The target was a putative bacterial thioesterase.

Target sequence: MITRTSFPVRYSEIDKMGIVHHSNYPKWFEIGRRDYMNKAGIPNLSVYSQGFYLPLCELECKFKSPAKYGDEIVVITALTFVSCVRVRFEYKLLNNRTEKLIAVGNTVHAWTDKNIKPLNIEKAAPRIYTSFKALVETGGINEDKDTMYIHKQ

Starting minibinder sequence: HKSLEEIKDEAIEELTKEAIEKFKELEKELEDEEDEEEFEKELRFYFVLEIAKLTKDFLEEELDEDDEEDFMYLFDPLSIHFILLFNSLLKER

Co-folded model of the target and the binder:
């Protein structure tokens, strides 16, 4: 399953020259992930209300080109890996009009209970596990293997 | 009362010092790991779990018990903030 989520660049996201700070790109990933989970029928609230969290463990973002005020952003989001202890999302940020690649990235999350204690979700909630596994986009959405772990604030 | 953005800003303000302390404690606890890649993986994993616990506790004190939607809305952005803090602290080593 792959989702597309679009929104305009916000005034608060730009510097005096109208250029978006790279620190906003992970926040745009989160917007895409939230929309993905809603559209997939697995909203965060549903998972949480069943007693489980998915705290963020890893974040990768590779910067390709700038975004500016006036741009409309598209986040392409897919769930690309599910195990009994982890899930991974992949992201692309595009300019909606020009289709120019702004950034690529991924996030990794750990299965925990409400006390942030790591657990095996296949044992604890096999139906949640099966629902997530069914959504996995085999092969991912990003072909670039040279992902950098560098994000400057 | 307080907006969700105000609660987020307060969580950052109040938890940053504690997050830095947890980083240093974990750094010391893991100092015997000889493989640098394994050291960084373990440091990151335990750090994110510790800060997730602190974030959870902070939000539970600030939000009404019935506001699960607001809790989840704030939890993800705060997790992003603190993993970026982790990356910054790791570079300073």

Every structure and binding effect described here was computed, not measured.

The first variant made three replacements in the binder's third helix: I83->W, N87->T and K91->Y. Predicted binding was lower than for the starting design, which remained the running best. The tryptophan met the same target stretch as the isoleucine, L56 through L59, while binder positions 87 and 91 made no lasting contact before or after. Elsewhere, the binder's F45, A52 and F75 each lost packing. The larger ring may have unsettled the fit, but it was never tested alone.

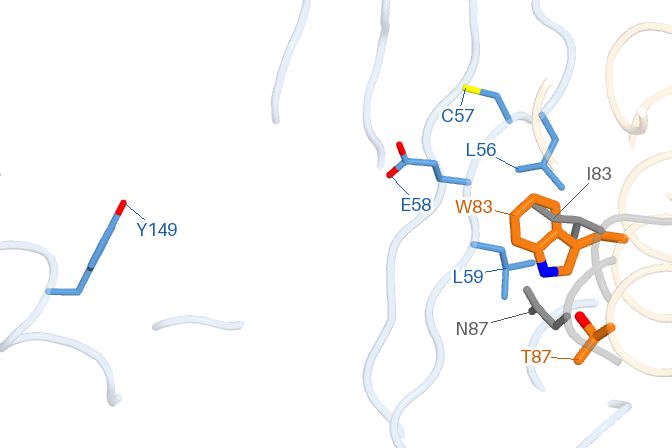
Binder replacements I83->W and N87->T with target L56 through L59, showing old side chains in gray, new ones in orange and target residues in blue. These views use one predicted model apiece and draw its polar contacts as dashes; the description keeps to bonds found in a majority of the models.

Under L49->Q, A52->S and K56->L, all in helix 2, the binder's predicted affinity moved sharply downward. L49 had rested on target P118, and K56 on target Y53, K114 and I116. Their replacements only grazed that loop surface, although the serine kept alanine's contact with I116. Looser packing at two places probably added up.

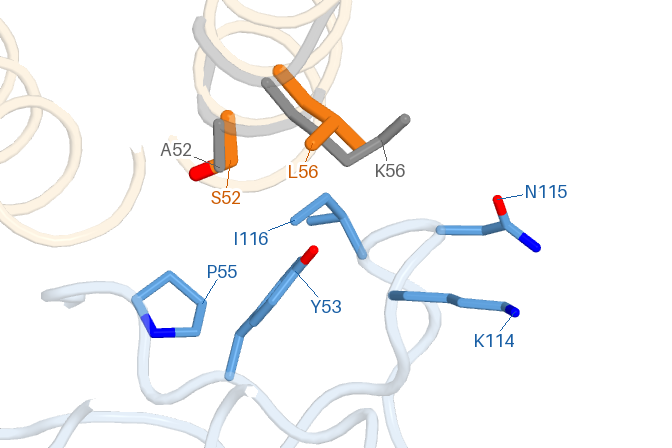
K56->L and A52->S with target Y53, P55, K114, N115 and I116.

The F45->V variant's modelled binding underperformed the running best. From helix 2, the phenylalanine had reached target C57 and R86, whereas valine found no stable partner. Both side chains are hydrophobic, so this position apparently needed the reach and broad face of the ring as well.

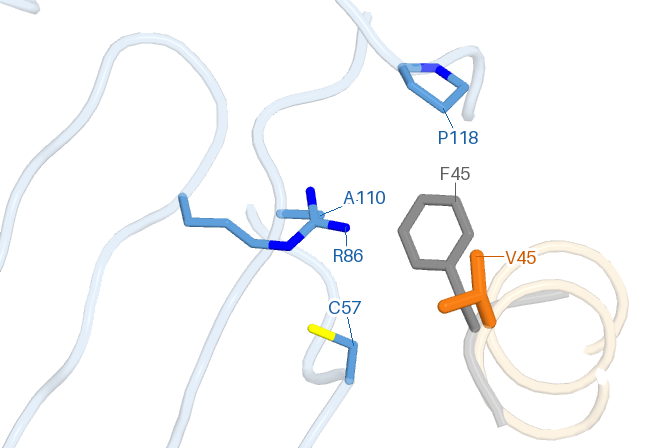
F45->V with target C57, R86, A110 and P118.

For F75->D, S79->P and I83->V in helix 3, binding was expected to fall steeply. The binder shifted on the target. Position 75 traded aromatic packing against target Y53 for new contacts, including a salt bridge to target R33. Proline lost serine's contact with target L56, and valine kept only L56 of the stretch isoleucine had covered. Proline also tends to distort helices, so the new polar contacts may have been poor compensation for lost shape and packing.

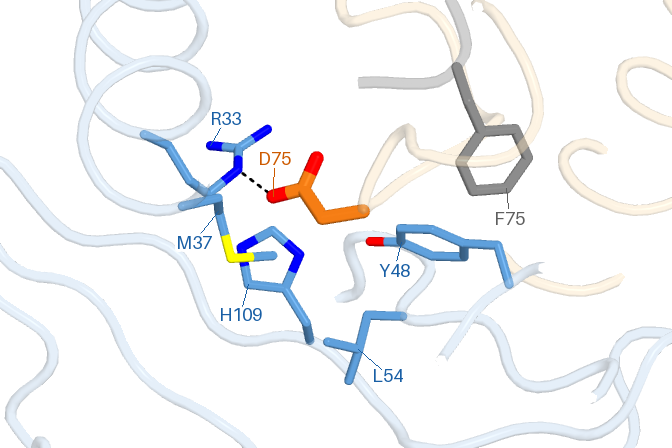
F75->D, with the old binder laid onto the new pose, and target R33, M37, Y48 and L54.

For L49->Q and E60->K in helix 2 with I80->E in helix 3, computed binding was much lower. Glutamine still lay against target P118, and position 60 stayed out of steady contact. I80 had packed against target P26 and E30, and its replacement put a negative charge near that same E30. Repulsion was a plausible contributor, though this variant could not separate the three changes.

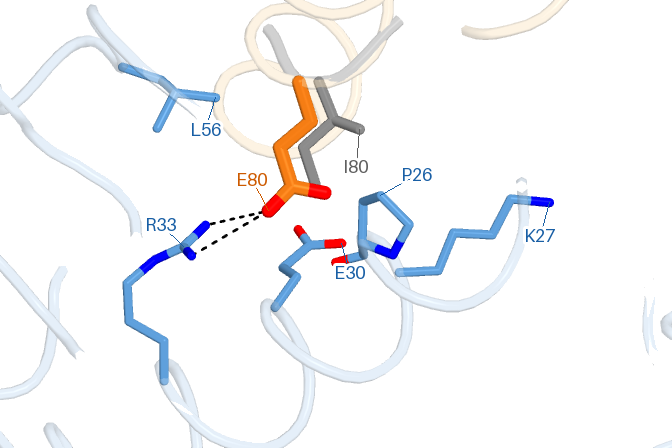
I80->E with target P26, K27, E30, R33 and L56.

Under F71->I and I80->L in helix 3, predicted affinity hardly moved, and the pair was not kept. Position 71 held on to target Y48 but let go of Y53, while position 80 kept target P26 and exchanged E30 for K27. Both sites stayed hydrophobic, which may explain why the pair was tolerated.

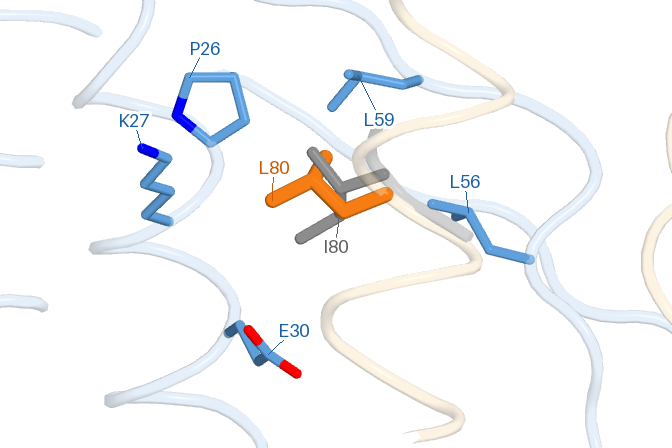
I80->L with target P26, K27, E30, L56 and L59.

With L49->Q alone, modelled binding fell short of the running best. The leucine's packing against target P118 gave way to a light touch on I116 and P118, and the binder's F45 lost target R86. Proline and isoleucine present nonpolar side chains, which presumably suited leucine better than a polar amide.

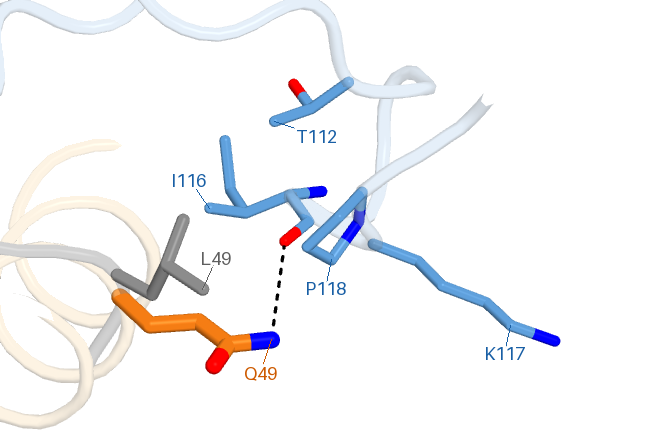
L49->Q with target T112, I116, K117 and P118.

For K56->L alone, binding was expected to fall. Leucine kept target Y53 and I116 but no longer reached K114, and the binder's D76 lost its hydrogen bond to target N44. Lysine offers a long, flexible stem for packing and a polar tip, and leucine seemed to replace only part of that.

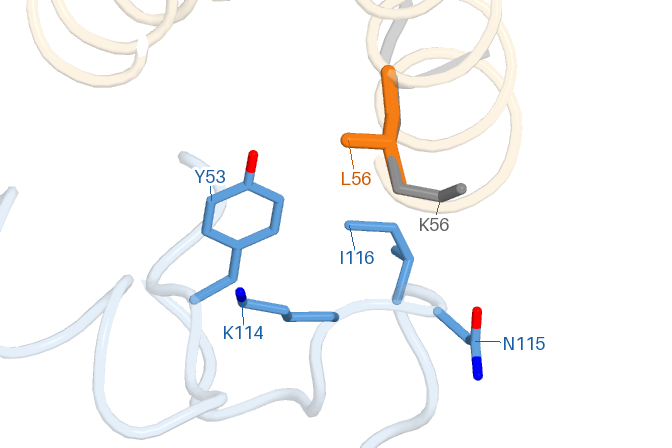
K56->L with target Y53, K114, N115 and I116.

For V48->S in helix 2, predicted binding was higher, and this variant became the running best. Serine sat against target C57 just as valine had. The binder's R44 now reached C57 too, while its I83 lost target E58. A smaller side chain may have let the helix settle against the target strand, although the contacts gave no clear explanation.

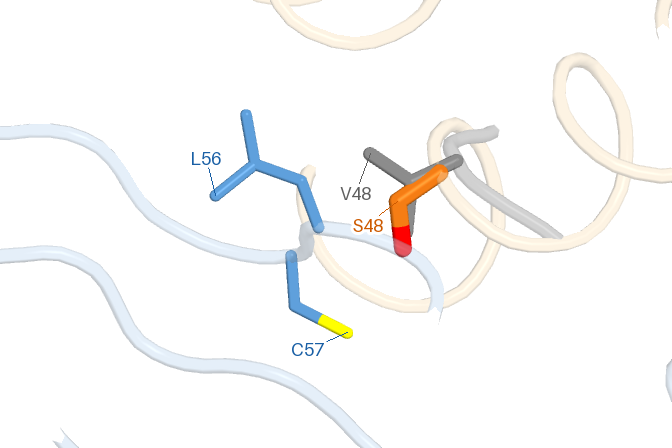
V48->S with target L56 and C57.

Under A52->K and E60->N, added to helix 2 of the design carrying S48, computed affinity moved far downward. The binder could not be placed reliably, so there were no new contacts to read. A52 had lain against target I116, whereas E60 had no steady partner. That cast suspicion on a charge entering a nonpolar patch, without proving it.

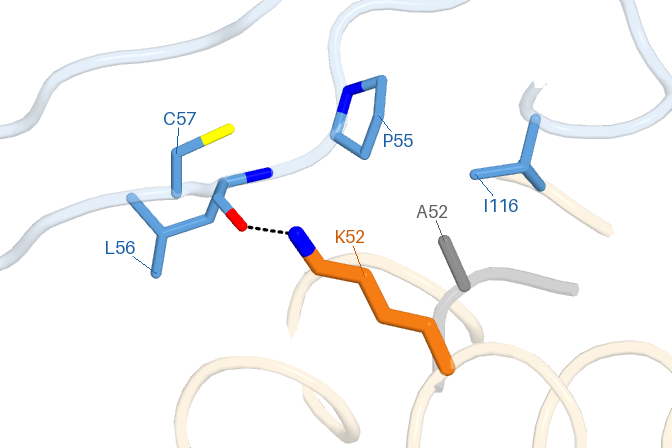
A52->K with target P55, L56, C57 and I116.

The variant with S48->V and H81->Y was predicted to underperform the running best. The restored valine still touched target C57, and position 81 in helix 3 made no lasting contact with either side chain. Meanwhile, binder L49 lost target I116, and binder S79 lost target L56. This agreed with the earlier preference for serine at 48, though the tyrosine could have contributed.

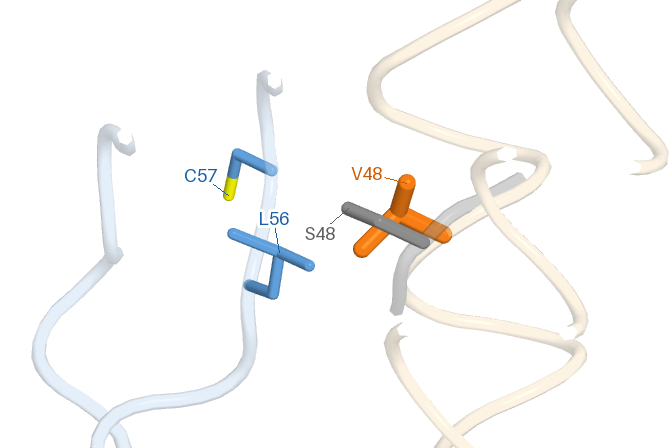
S48->V with target L56 and C57.

For D76->N and S79->G in helix 3, binding was expected to rise, and both replacements were carried forward. The aspartate had held a negative charge near target E30, whereas the neutral asparagine formed a hydrogen bond to it. Glycine only skimmed target L56, where serine had packed, but binder I80 now reached L56 and binder F75 gained target P55. Better charge matching, rearranged packing or both could have produced the gain.

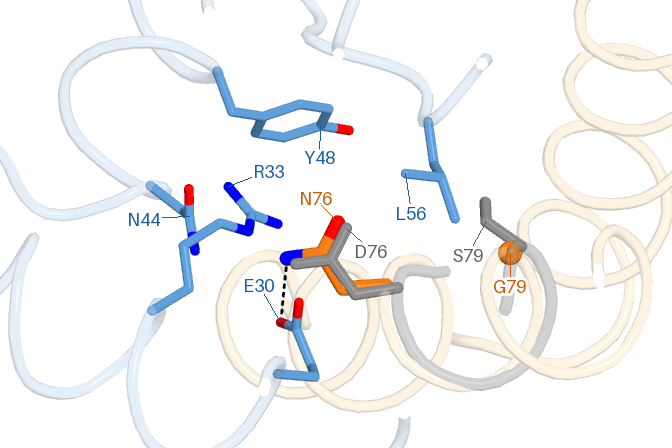
D76->N and S79->G with target E30, R33, N44, Y48 and L56.

For Y73->E, P77->L and N87->K, also in helix 3, modelled binding was higher, and all three joined the running best. Each old residue had merely brushed the target. Now E73 formed a salt bridge with target R34, L77 leaned on target K27, and K87 lay against target L59 and hydrogen-bonded to its backbone. Binder R44 also gained a salt bridge to target E58, and binder N76 a hydrogen bond to target R33. Filling out marginal contacts probably helped, with the credit belonging to the set.

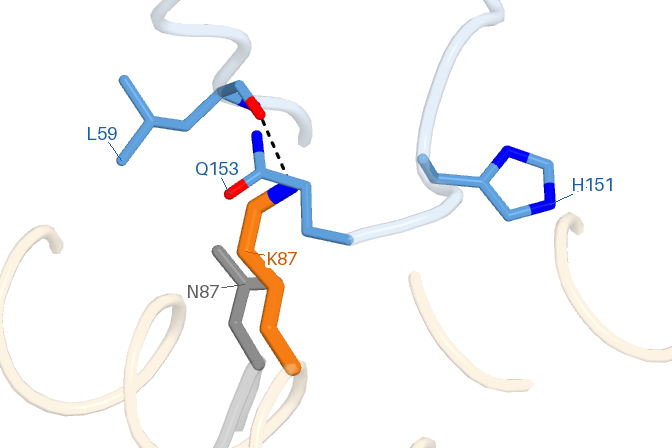
N87->K with target L59, H151 and Q153.

Under N76->D, predicted affinity stayed about level, and the running best kept asparagine. Aspartate again placed like charges together at target E30, but it also turned the hydrogen bond with target R33 into a salt bridge. Those effects may have cancelled. In this setting, at least, a neutral residue at 76 was not essential.

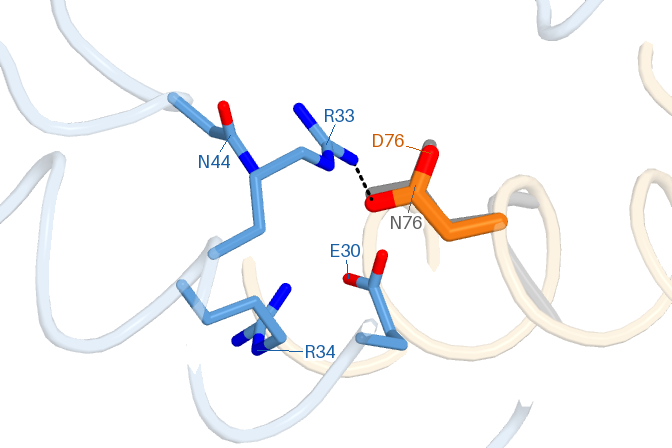
N76->D with target E30, R33, R34 and N44.

The E68->I variant's computed binding paralleled the running best, so glutamate stayed. This helix 3 position already touched target Y48, and isoleucine added target L45. A hydrophobic side chain was a reasonable match for those neighbours, but the extra contact brought no evident benefit.

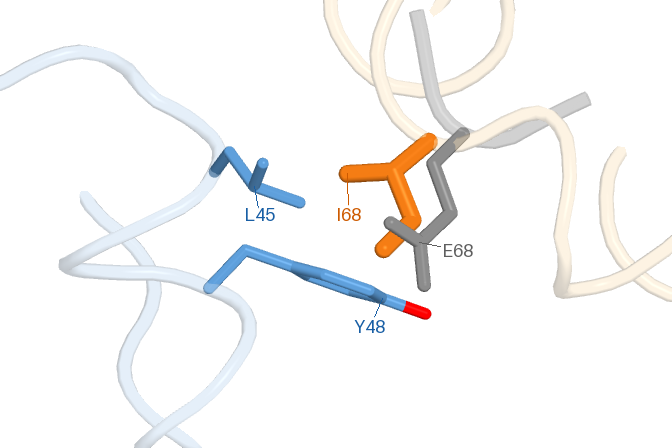
E68->I with target L45 and Y48.

For A52->M in helix 2, binding was expected to hold, and alanine was retained. Alanine had touched target P55 and I116, while methionine kept only P55. Nearby, binder L49 gained target P55 and binder K53 gained target N115. A long side chain could therefore fit here, suggesting that size alone did not explain the earlier result with lysine.

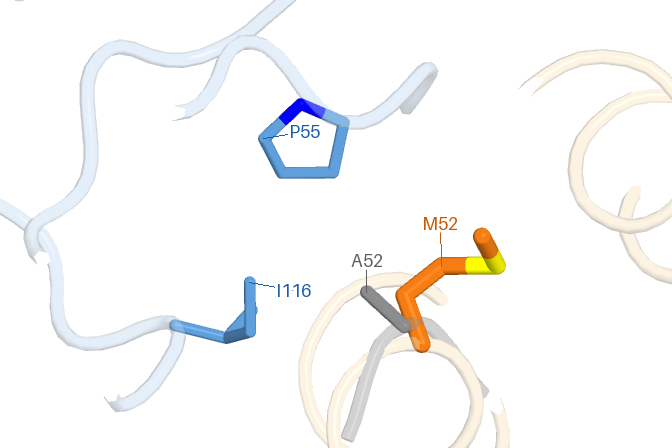
A52->M with target P55 and I116.

The best design overall thus carried V48->S, Y73->E, D76->N, P77->L, S79->G and N87->K. Its predicted binding was far better than that of the start, and its interface was modelled with confidence.

Final sequence: HKSLEEIKDEAIEELTKEAIEKFKELEKELEDEEDEEEFEKELRFYFSLEIAKLTKDFLEEELDEDDEEDFMELFNLLGIHFILLFKSLLKER

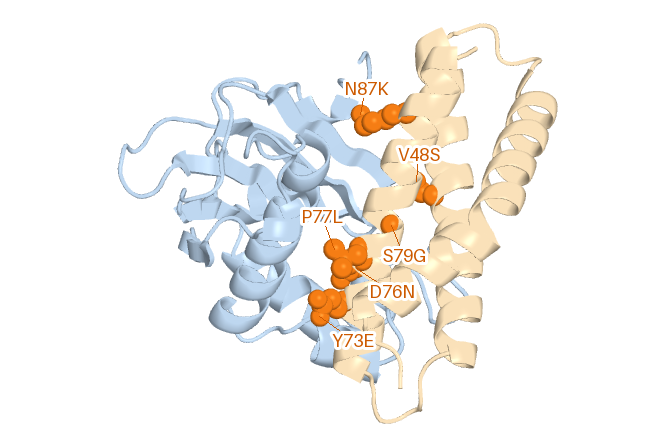
The whole final complex, with the target in pale blue, the binder in pale orange and side chains that differ from the start as orange spheres.

What the predictions favored against this target was a hydrophobic face on two helices, supported by matched polar contacts. In helix 2, that meant a ring at F45 against target C57, R86 and P118, a nonpolar L49 against target I116 and P118, and a long lysine at 56 reaching the backbone of target K114. Serine was preferred to valine at 48, and either alanine or methionine served at 52.

In helix 3, binder F71 and F75 covered target Y48, Y53 and P55, while I80 met target P26 and I83 met target L56 and L59. Around them, the predictions favored two groups of binder residues: N76 with G79, although aspartate later served about as well at 76, and an acid at 73 facing target R34 together with leucine at 77 and lysine at 87.

The clearest things to avoid were shrinking F45 to valine, making L49 polar and exchanging K56 for leucine. The predictions also disfavored variants with lysine at 52, an acid at 75 or 80, proline at 79, or tryptophan or valine at 83, though each of those was seen only alongside other replacements.